# Fitting an antibody to a Coxiella ribosome hibernation factor

Ribosome hibernation promoting factor helps bacteria hold their ribosomes in an inactive state. The target here was the Coxiella protein, and the site spanned the exposed face of its β-sheet and a neighboring lysine-rich helix.

Target sequence: MHIQMTGQGVDISPALRELTEKKLHRIQPCRDEISNIHIIFHINKLKKIVDANVKLPGSTINAQAESDDMYKTVDLLMHKLETQLSKYKAKKGDHR

The binder was an antibody Fv, made of heavy and light variable domains.

Starting sequences: VH: QITLKESGPTLVKPTQTLTLTCTFSGFSLSTPVTIVSWIRQPPGKALEWLASINYLDDKDYNPSLKSRLTVTKDTSKNQVVLTMTNMDPVDTATYYCARMYMMAPGYWGQGTLVTVSS VL: DIQMTQSPSSLSTSVGDRVTITCRASQDISFMLAWYQQKPGKAPKLLIYDASSLHSGVASRFSGSGSGTDFTFTISSLQPEDVATYFCQQVDDPPYTFGQGTKLEIK

Predicted complex (target, then binder):
């Protein structure tokens, strides 16, 4: 799994980077199938926004989250990613 | 300010191919995690999602229509193009393009009515 | 495909009344639900995303709640300009299906 993080108009603190990497490495569904994850951090007025693009065999998952706190937003994003990855795994296991 | 506008033919005959262009401003499809979607609404009926394309040229299609749909982009022109083959009178609808926000269509064009009639 | 069922299909009520519209998903969609307003001849307008988050510029009288399969949209005090059709949409699993809509009118 290759992890890329980008700040659009914001600097990514070492603490934020380390936390986000740790949470990404703990994603259970389809972990070994993920080739690339791109995480983008940005701010729109008071909203702290995190976007994700996840590359899988034959598929791409996009997710976004926002809140008033960047660390809370990372947690929201991880929940959305895990849900979508679980559904991807279920569909792939069906082969139908 | 984000704006989108659909353009293309308003009348198509059955079996013809429809090509619609979405021209937008206030954002770019080269900006990470930007997604543009096509949605249609038959008169008096529910909205139906058709296709999406993102900044990486990843495409997603409604499975029931996938064999008939193609979505492409021209980032330099701020355009997304939808092609739908083998049009039928049941495909008569208002077609919208939209820029996604939090995975929902947050900014919509005005829509264009496409009538499929012999 | 995830089916989205709205209730009621139409509603006629008075200015100042509280309006409640429900949306049920055929399977668990977590918080991945949006609500839209559509006036005749106009494009839909996003009101609420993630089940309860107000989109920018949306009046505070609009609210949403719920998770899983059962969702509620509320207008706390109906205004004349709120005459429209309201739709839910699941954004969890493609195809991203919409509800049939609820037509709201003022008596």
């Amino acid at each position: 799994m290759h992890i890329q993080m980008t700040g659009q108009g914001v600097d990514i603190s070492p603490a934020l980077r380390e936390l986000t990497e740790k949470k990404l490495h703990r994603i259970q569904p389809c972990r070994d199938e993920i080739s690339n994850i791109h995480i983008i951090f940005h701010i729109n007025k008071l909203k702290k926004i995190v976007d994700a693009n996840v590359k899988l065999p034959g598929s791409t998952i996009n997710a976004q989250a926002e809140s008033d706190d960047m660390y809370k937003t990372v947690d929201l994003l991880m929940h959305k990613l895990e849900t979508q990855l679980s559904k991807y795994k279920a569909k792939k296991g069906d082969h139908r | 300010q984000i704006t989108l506008k659909e353009s293309g033919p308003t009348l198509v005959k059955p079996t013809q191919t429809l090509t619609l262009t979405c021209t937008f401003s206030g954002f770019s499809l080269s900006t990470p995690v930007t997604i543009v979607s096509w949605i249609r609404q038959p008169p008096g009926k529910a909205l139906e999602w058709l296709a999406s394309i993102n900044y990486l040229d990843d495409k997603d299609y409604n499975p029931s229509l996938k064999s008939r749909l193609t979505v492409t982009k021209d980032t330099s022109k701020n355009q997304v193009v939808l092609t739908m083959t083998n049009m039928d009178p049941v495909d008569t609808a208002t077609y919208y393009c939209a820029r996604m926000y939090m995975m929902a269509p947050g900014y919509w064009g005005q829509g264009t009515l496409v009538t499929v009639s012999s | 495909d995830i089916q989205m069922t709205q209730s009621p299909s139409s509603l006629s009520t008075s200015v100042g009344d509280r309006v409640t519209i429900t949306c049920r998903a055929s399977q668990d969609i977590s918080f991945m639900l949006a609500w839209y307003q559509q006036k005749p001849g106009k494009a839909p307008k996003l009101l609420i995303y993630d089940a309860s988050s107000l989109h920018s510029g949306v009046a505070s009288r609009f609210s949403g709640s719920g998770s899983g399969t059962d969702f509620t949209f509320t207008i706390s005090s109906l205004q004349p300009e709120d005459v429209a059709t309201y739709f839910c949409q699941q954004v969890d699993d493609p195809p991203y299906t919409f509800g049939q809509g609820t037509k709201l009118e003022i008596k």

All structures and binding outcomes below came from computation, and none was measured in an experiment. Antibody residues carry the prefix H: or L: for the heavy or light chain, while target residues have no prefix. Numbering is sequential along each chain. Each variant was built on the best design so far, called the template, and compared with it.

## Across the sheet and helix

H:D58N changed an aspartate in CDR-H2 that formed a salt bridge with K55 and rested against T60. Predicted affinity was far lower, and the antibody could not be placed on the target with confidence. Asparagine is nearly the same size as aspartate but neutral, which points to the lost charge as the cause.

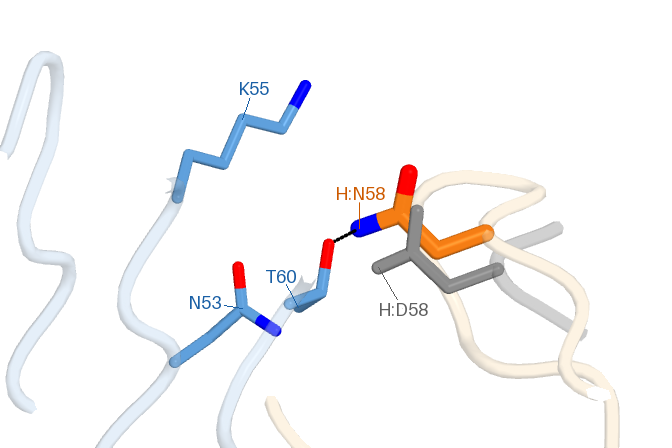
H:D58N is shown beside N53, K55 and T60, with the old side chain in gray, the new one in orange and target residues in blue. Here and below, any dashes link polar atoms that lie close in one sampled model; the text goes by what most predictions agree on, which may be fewer bonds.

In CDR-H3, H:M103F replaced a methionine lying against N62. The substitution was predicted to destabilize the complex severely, and no reliable binding arrangement emerged. A rigid ring may not fit where a flexible methionine can bend along the sheet.

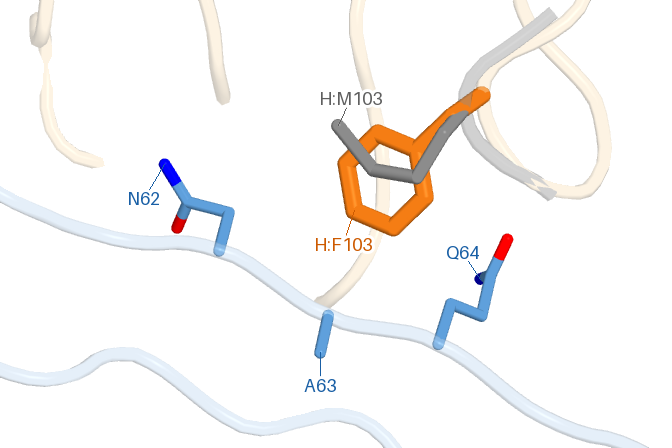
H:M103F is shown with target residues N62, A63 and Q64.

Over on the helix, L:S30H altered a CDR-L1 serine that only grazed the target's H79. This variant was a poorer predicted binder. Its placement was uncertain, though the larger histidine could plausibly have crowded the helix.

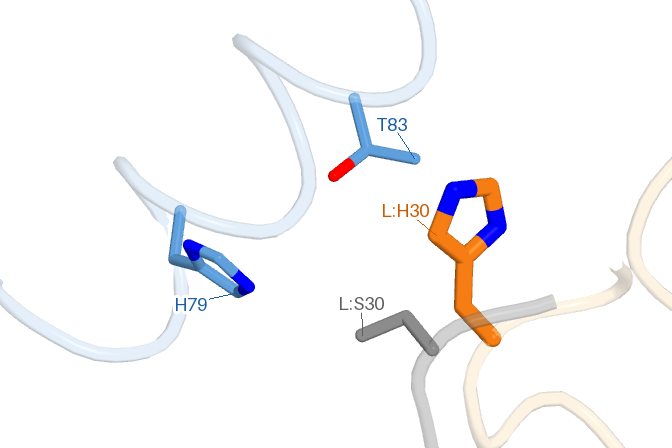
L:S30H appears next to the target's H79 and T83.

H:P32T/H:M102K changed two loops together. The CDR-H1 proline sat against Q8 and I40, while the CDR-H3 methionine lay along Q64, A65 and E66 and hydrogen-bonded to Q64 through its backbone. The predicted effect was strongly negative, with no trustworthy structure to inspect. A looser loop or a partly buried lysine charge might explain it, but the two effects could not be separated.

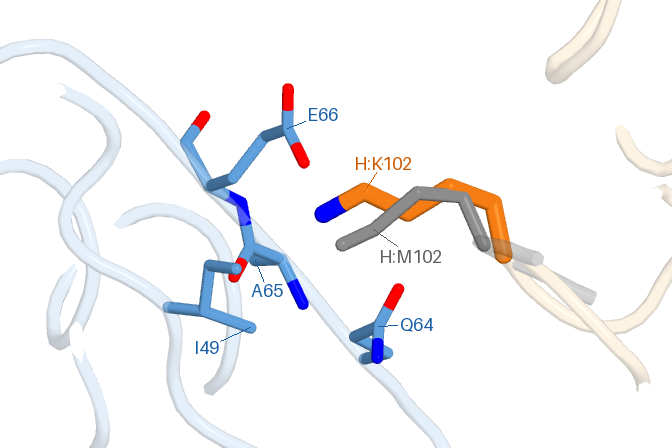
H:M102K is shown with I49, Q64, A65 and E66.

H:L56S shortened a CDR-H2 leucine that leaned on N53. Predicted affinity was essentially unchanged, so the template kept its leucine. The serine made a hydrogen bond to K55, which may have compensated for the lost packing.

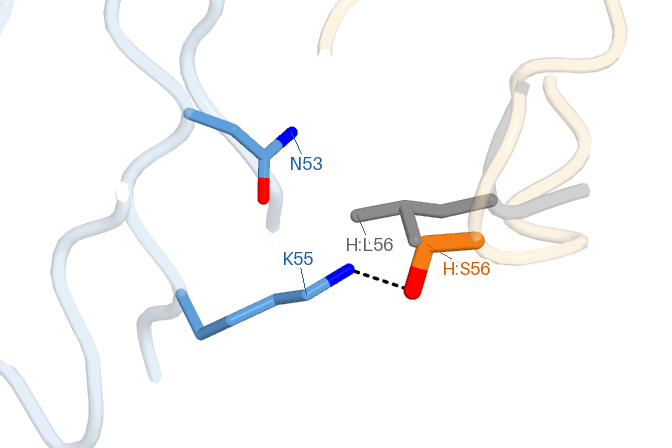
H:L56S is drawn alongside N53 and K55.

H:I35Q put glutamine in place of a CDR-H1 isoleucine that touched N62. The change was expected to hurt, and it left the binding geometry unresolved. Although N62 is polar, a compact hydrophobic neighbor may suit it better here than a flexible amide needing hydrogen-bond partners of its own.

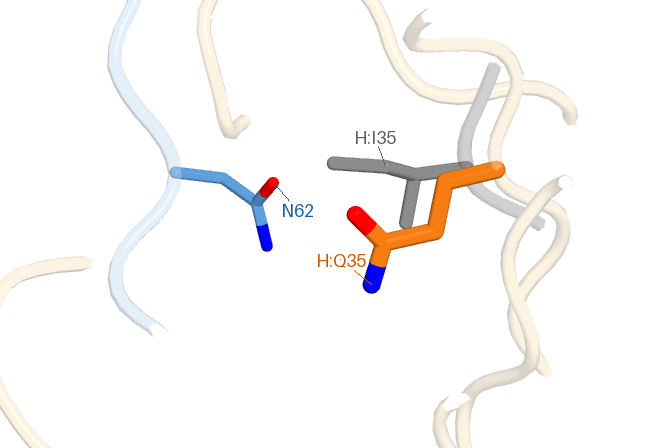
H:I35Q is shown near N62.

With H:M102Y, the methionine running along Q64, A65 and E66 became a tyrosine. The result was a much poorer predicted binder with no dependable model of the complex. The broad ring was probably hard to accommodate against this strand.

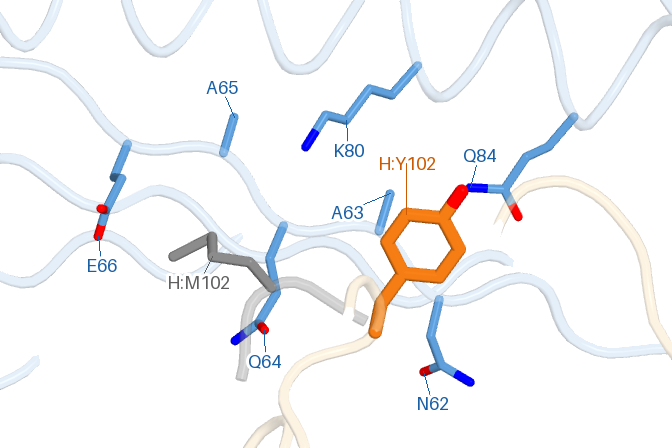
H:M102Y, laid onto the template's pose, is shown with N62 through E66, K80 and Q84.

H:D58F/L:D93K replaced the aspartates that formed salt bridges with K55 and K91, respectively. Together they were predicted to destabilize the complex greatly, and no clear pose was found. Removing negative charges and setting a lysine opposite K91 would likely suit this surface poorly, although the pair did not show how much each substitution cost.

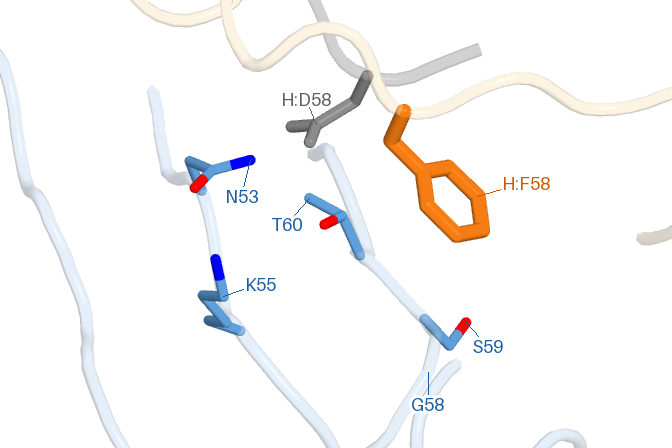
H:D58F is shown with N53, K55, G58, S59 and T60.

L:M32D introduced aspartate where a CDR-L1 methionine brushed K80. Predicted affinity was lower, and the antibody's position became uncertain. A nearby lysine does not guarantee a salt bridge, and the short aspartate may have lost contact with water without reaching a charged partner. The starting design remained the template.

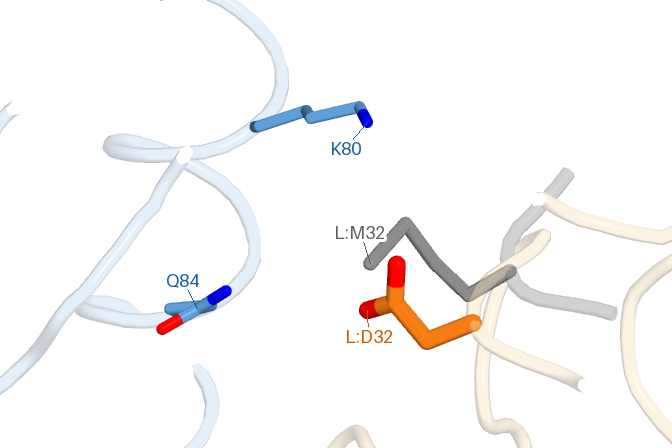
L:M32D appears with K80 and Q84.

## The heavy-chain loops and the strands beneath them

H:T34V/H:M100L changed residues in CDR-H1 and CDR-H3 that had no persistent contact with the target. Predicted affinity was far higher, and this variant became the template.

Neither new side chain engaged the target steadily, but their neighbors gained contacts. The backbone of H:V33 hydrogen-bonded to Q64, H:Y101 hydrogen-bonded to K47, and H:M103 settled against Q64. Better packing within the antibody may have positioned the loops more favorably, though neither substitution could be credited alone.

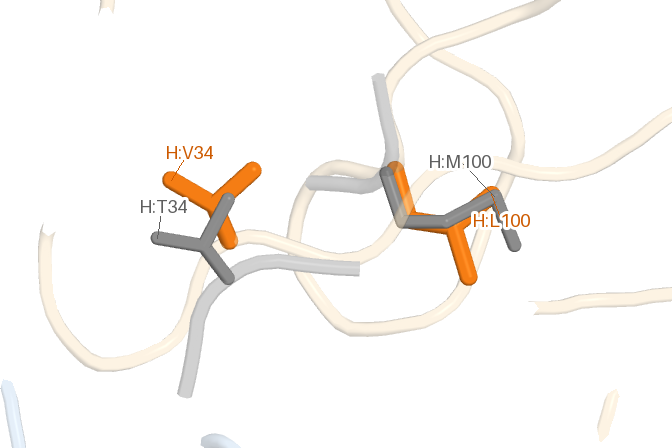
H:T34V/H:M100L is shown with no target residue close enough to draw.

H:D58V replaced an aspartate that, in this template, hydrogen-bonded to N53 as well as pairing with K55 and touching T60. The substitution was expected to hurt badly, and it yielded no convincing placement. Valine offers neither a charge nor a side-chain hydrogen bond, which probably left this polar patch unsatisfied.

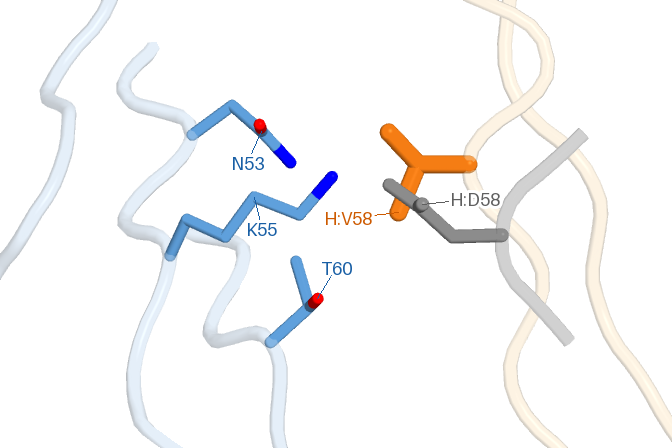
H:D58V is shown beside N53, K55 and T60.

H:D58T put threonine at the same position, facing N53, K55 and T60. The predicted effect was negative. Threonine kept the contact with T60 but lost the salt bridge and hydrogen bond, and H:V33 no longer rested on I40. Its hydroxyl may make it more tolerable than valine, but the earlier asparagine result suggests that polarity cannot replace the charge.

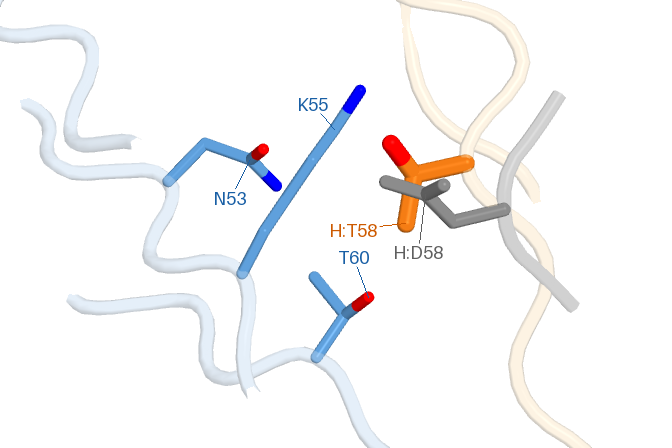
H:D58T is shown beside N53, K55 and T60.

H:V33G removed a CDR-H1 side chain that pressed against I40 and D51, at a residue whose backbone bonded to Q64. It was predicted to stabilize the complex and was carried forward.

Glycine only skimmed I40 and D51, and H:Y101 lost its packing against E66. However, H:Y55 now lay against the target's H38 and hydrogen-bonded to it, while H:M103 reached A63. Removing bulk may have let the surrounding loops sit better on the sheet.

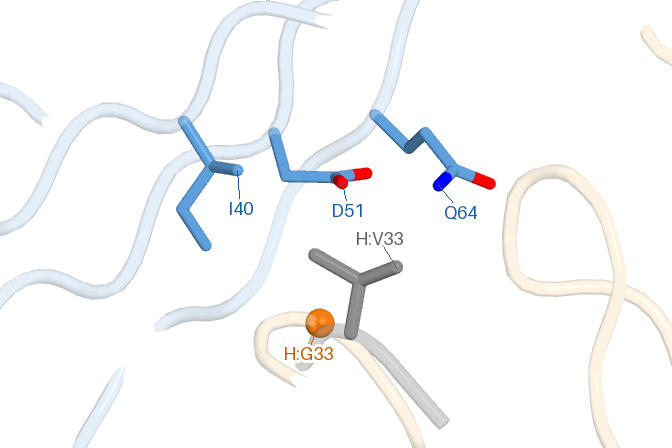
H:V33G is drawn with I40, D51 and Q64.

H:G33S/H:Y55E changed both that glycine, near I40 and D51, and the CDR-H2 tyrosine on the target's H38. This was a far poorer predicted binder.

Serine packed against D51 and hydrogen-bonded to it, its backbone bonded to Q64, and H:Y101 regained its packing on E66. Glutamate, however, left H38 and made only glancing contact with I40. Also lost were H:M103 against A63, L:M32 against T83, and a backbone hydrogen bond from L:P94 to K91. Losing the aromatic ring or refilling the space at H:G33 could each have outweighed the new bonds.

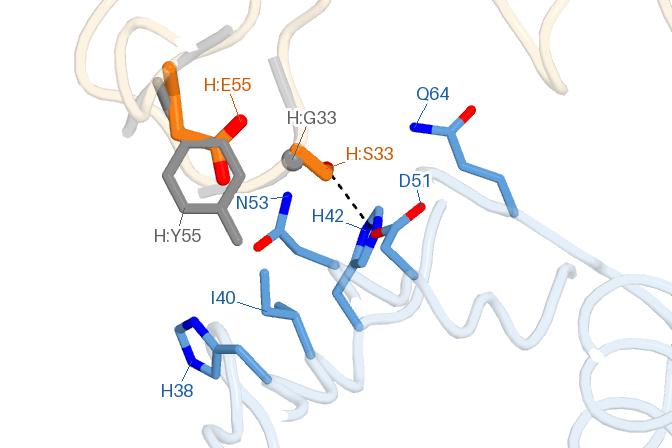
H:G33S/H:Y55E is shown with target residues H38, I40, H42, D51, N53 and Q64.

H:V36L enlarged a CDR-H1 residue with no lasting target contact. The predicted effect was roughly neutral, and the template stayed as it was. Leucine likewise made no steady contact, suggesting that the antibody simply absorbed the extra bulk. Elsewhere, L:F31 came to rest on the target's L76 without evident benefit.

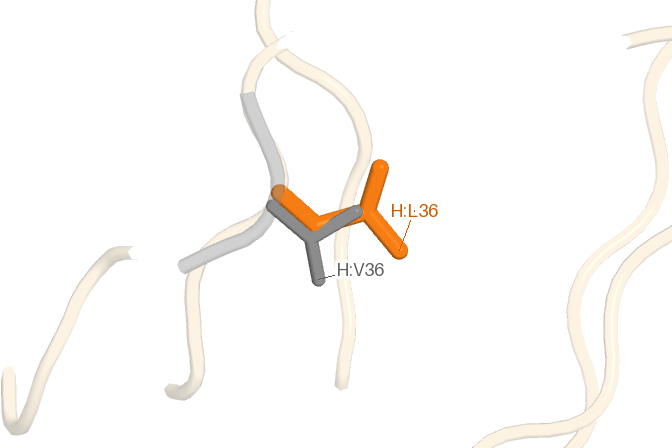
H:V36L is shown with no target residue near enough to include.

H:M102Q exchanged the methionine along Q64, A65 and E66 for a polar residue of similar length. Predicted affinity was lower. Glutamine preserved that packing and the backbone bond to Q64, and H:P32 gained a backbone hydrogen bond to Q8. Meanwhile, H:M103 lost A63, L:M32 lost T83, and L:S30 lost a hydrogen bond to the target's H79.

The local contacts did not explain the decline. Taken with the tyrosine and lysine variants, it suggests a preference for a side chain that is both flexible and nonpolar.

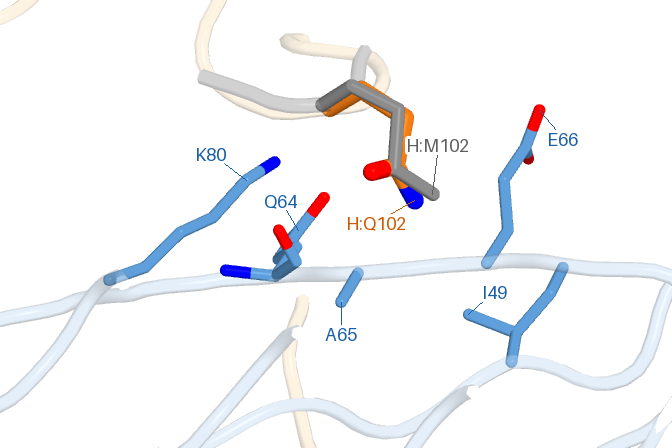
H:M102Q appears with I49, Q64, A65, E66 and K80.

## CDR-L3 against the helix

L:D92L replaced an aspartate that lay against K87 and formed a salt bridge with it. The variant was a better predicted binder and became the template. Leucine packed across T83, Q84 and K87, while L:Q27 picked up a hydrogen bond to K87. Exposed salt bridges compete with water, so broader packing was probably worth more here, especially with another polar partner available to the lysine.

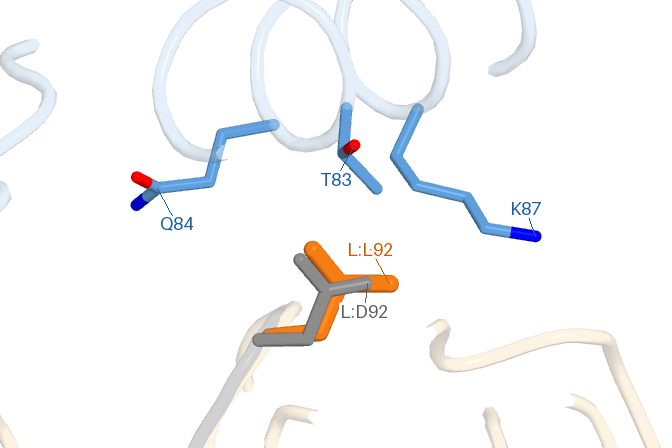
L:D92L is shown with T83, Q84 and K87.

## The whole interface

The best design combined H:V33G/H:T34V/H:M100L/L:D92L. Its predicted affinity was far higher than that of the starting design, and its interface was modelled with confidence.

Final sequences: VH: QITLKESGPTLVKPTQTLTLTCTFSGFSLSTPGVIVSWIRQPPGKALEWLASINYLDDKDYNPSLKSRLTVTKDTSKNQVVLTMTNMDPVDTATYYCARLYMMAPGYWGQGTLVTVSS VL: DIQMTQSPSSLSTSVGDRVTITCRASQDISFMLAWYQQKPGKAPKLLIYDASSLHSGVASRFSGSGSGTDFTFTISSLQPEDVATYFCQQVLDPPYTFGQGTKLEIK

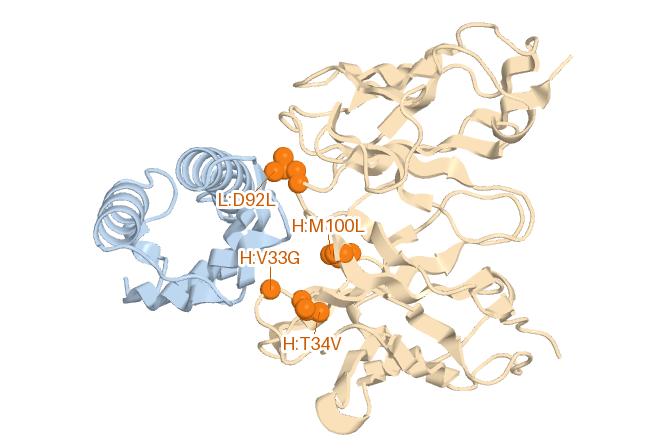
The final complex is shown with the target in pale blue, the antibody in pale orange and side chains that differ from the start as orange spheres.

On the sheet, the predictions favored a negative charge at H:D58 facing K55, flexible nonpolar side chains at H:M102 and H:M103 along N62 through E66, and hydrophobic H:I35 against N62. They also favored minimal bulk at H:G33, with H:Y55 reaching the target's H38, and the hydrophobic pair H:V34 and H:L100 behind the contact surface. H:L56 tolerated serine. H:N54 and H:Y101 supplied further hydrogen bonds but were never varied.

On the helix, the predictions favored hydrophobic packing from L:L92 and L:M32, and a small side chain at L:S30. The best model also kept salt bridges from L:D50 to K80 and from L:D93 to K91, though neither was tested alone.

The changes to avoid, according to these predictions, were removing the charge at H:D58, placing aromatic rings at H:M102 or H:M103, and making H:I35, H:M102 or L:M32 polar. Nor did every target lysine call for another acid: aspartate was favored opposite K55, but leucine was preferred beside K87.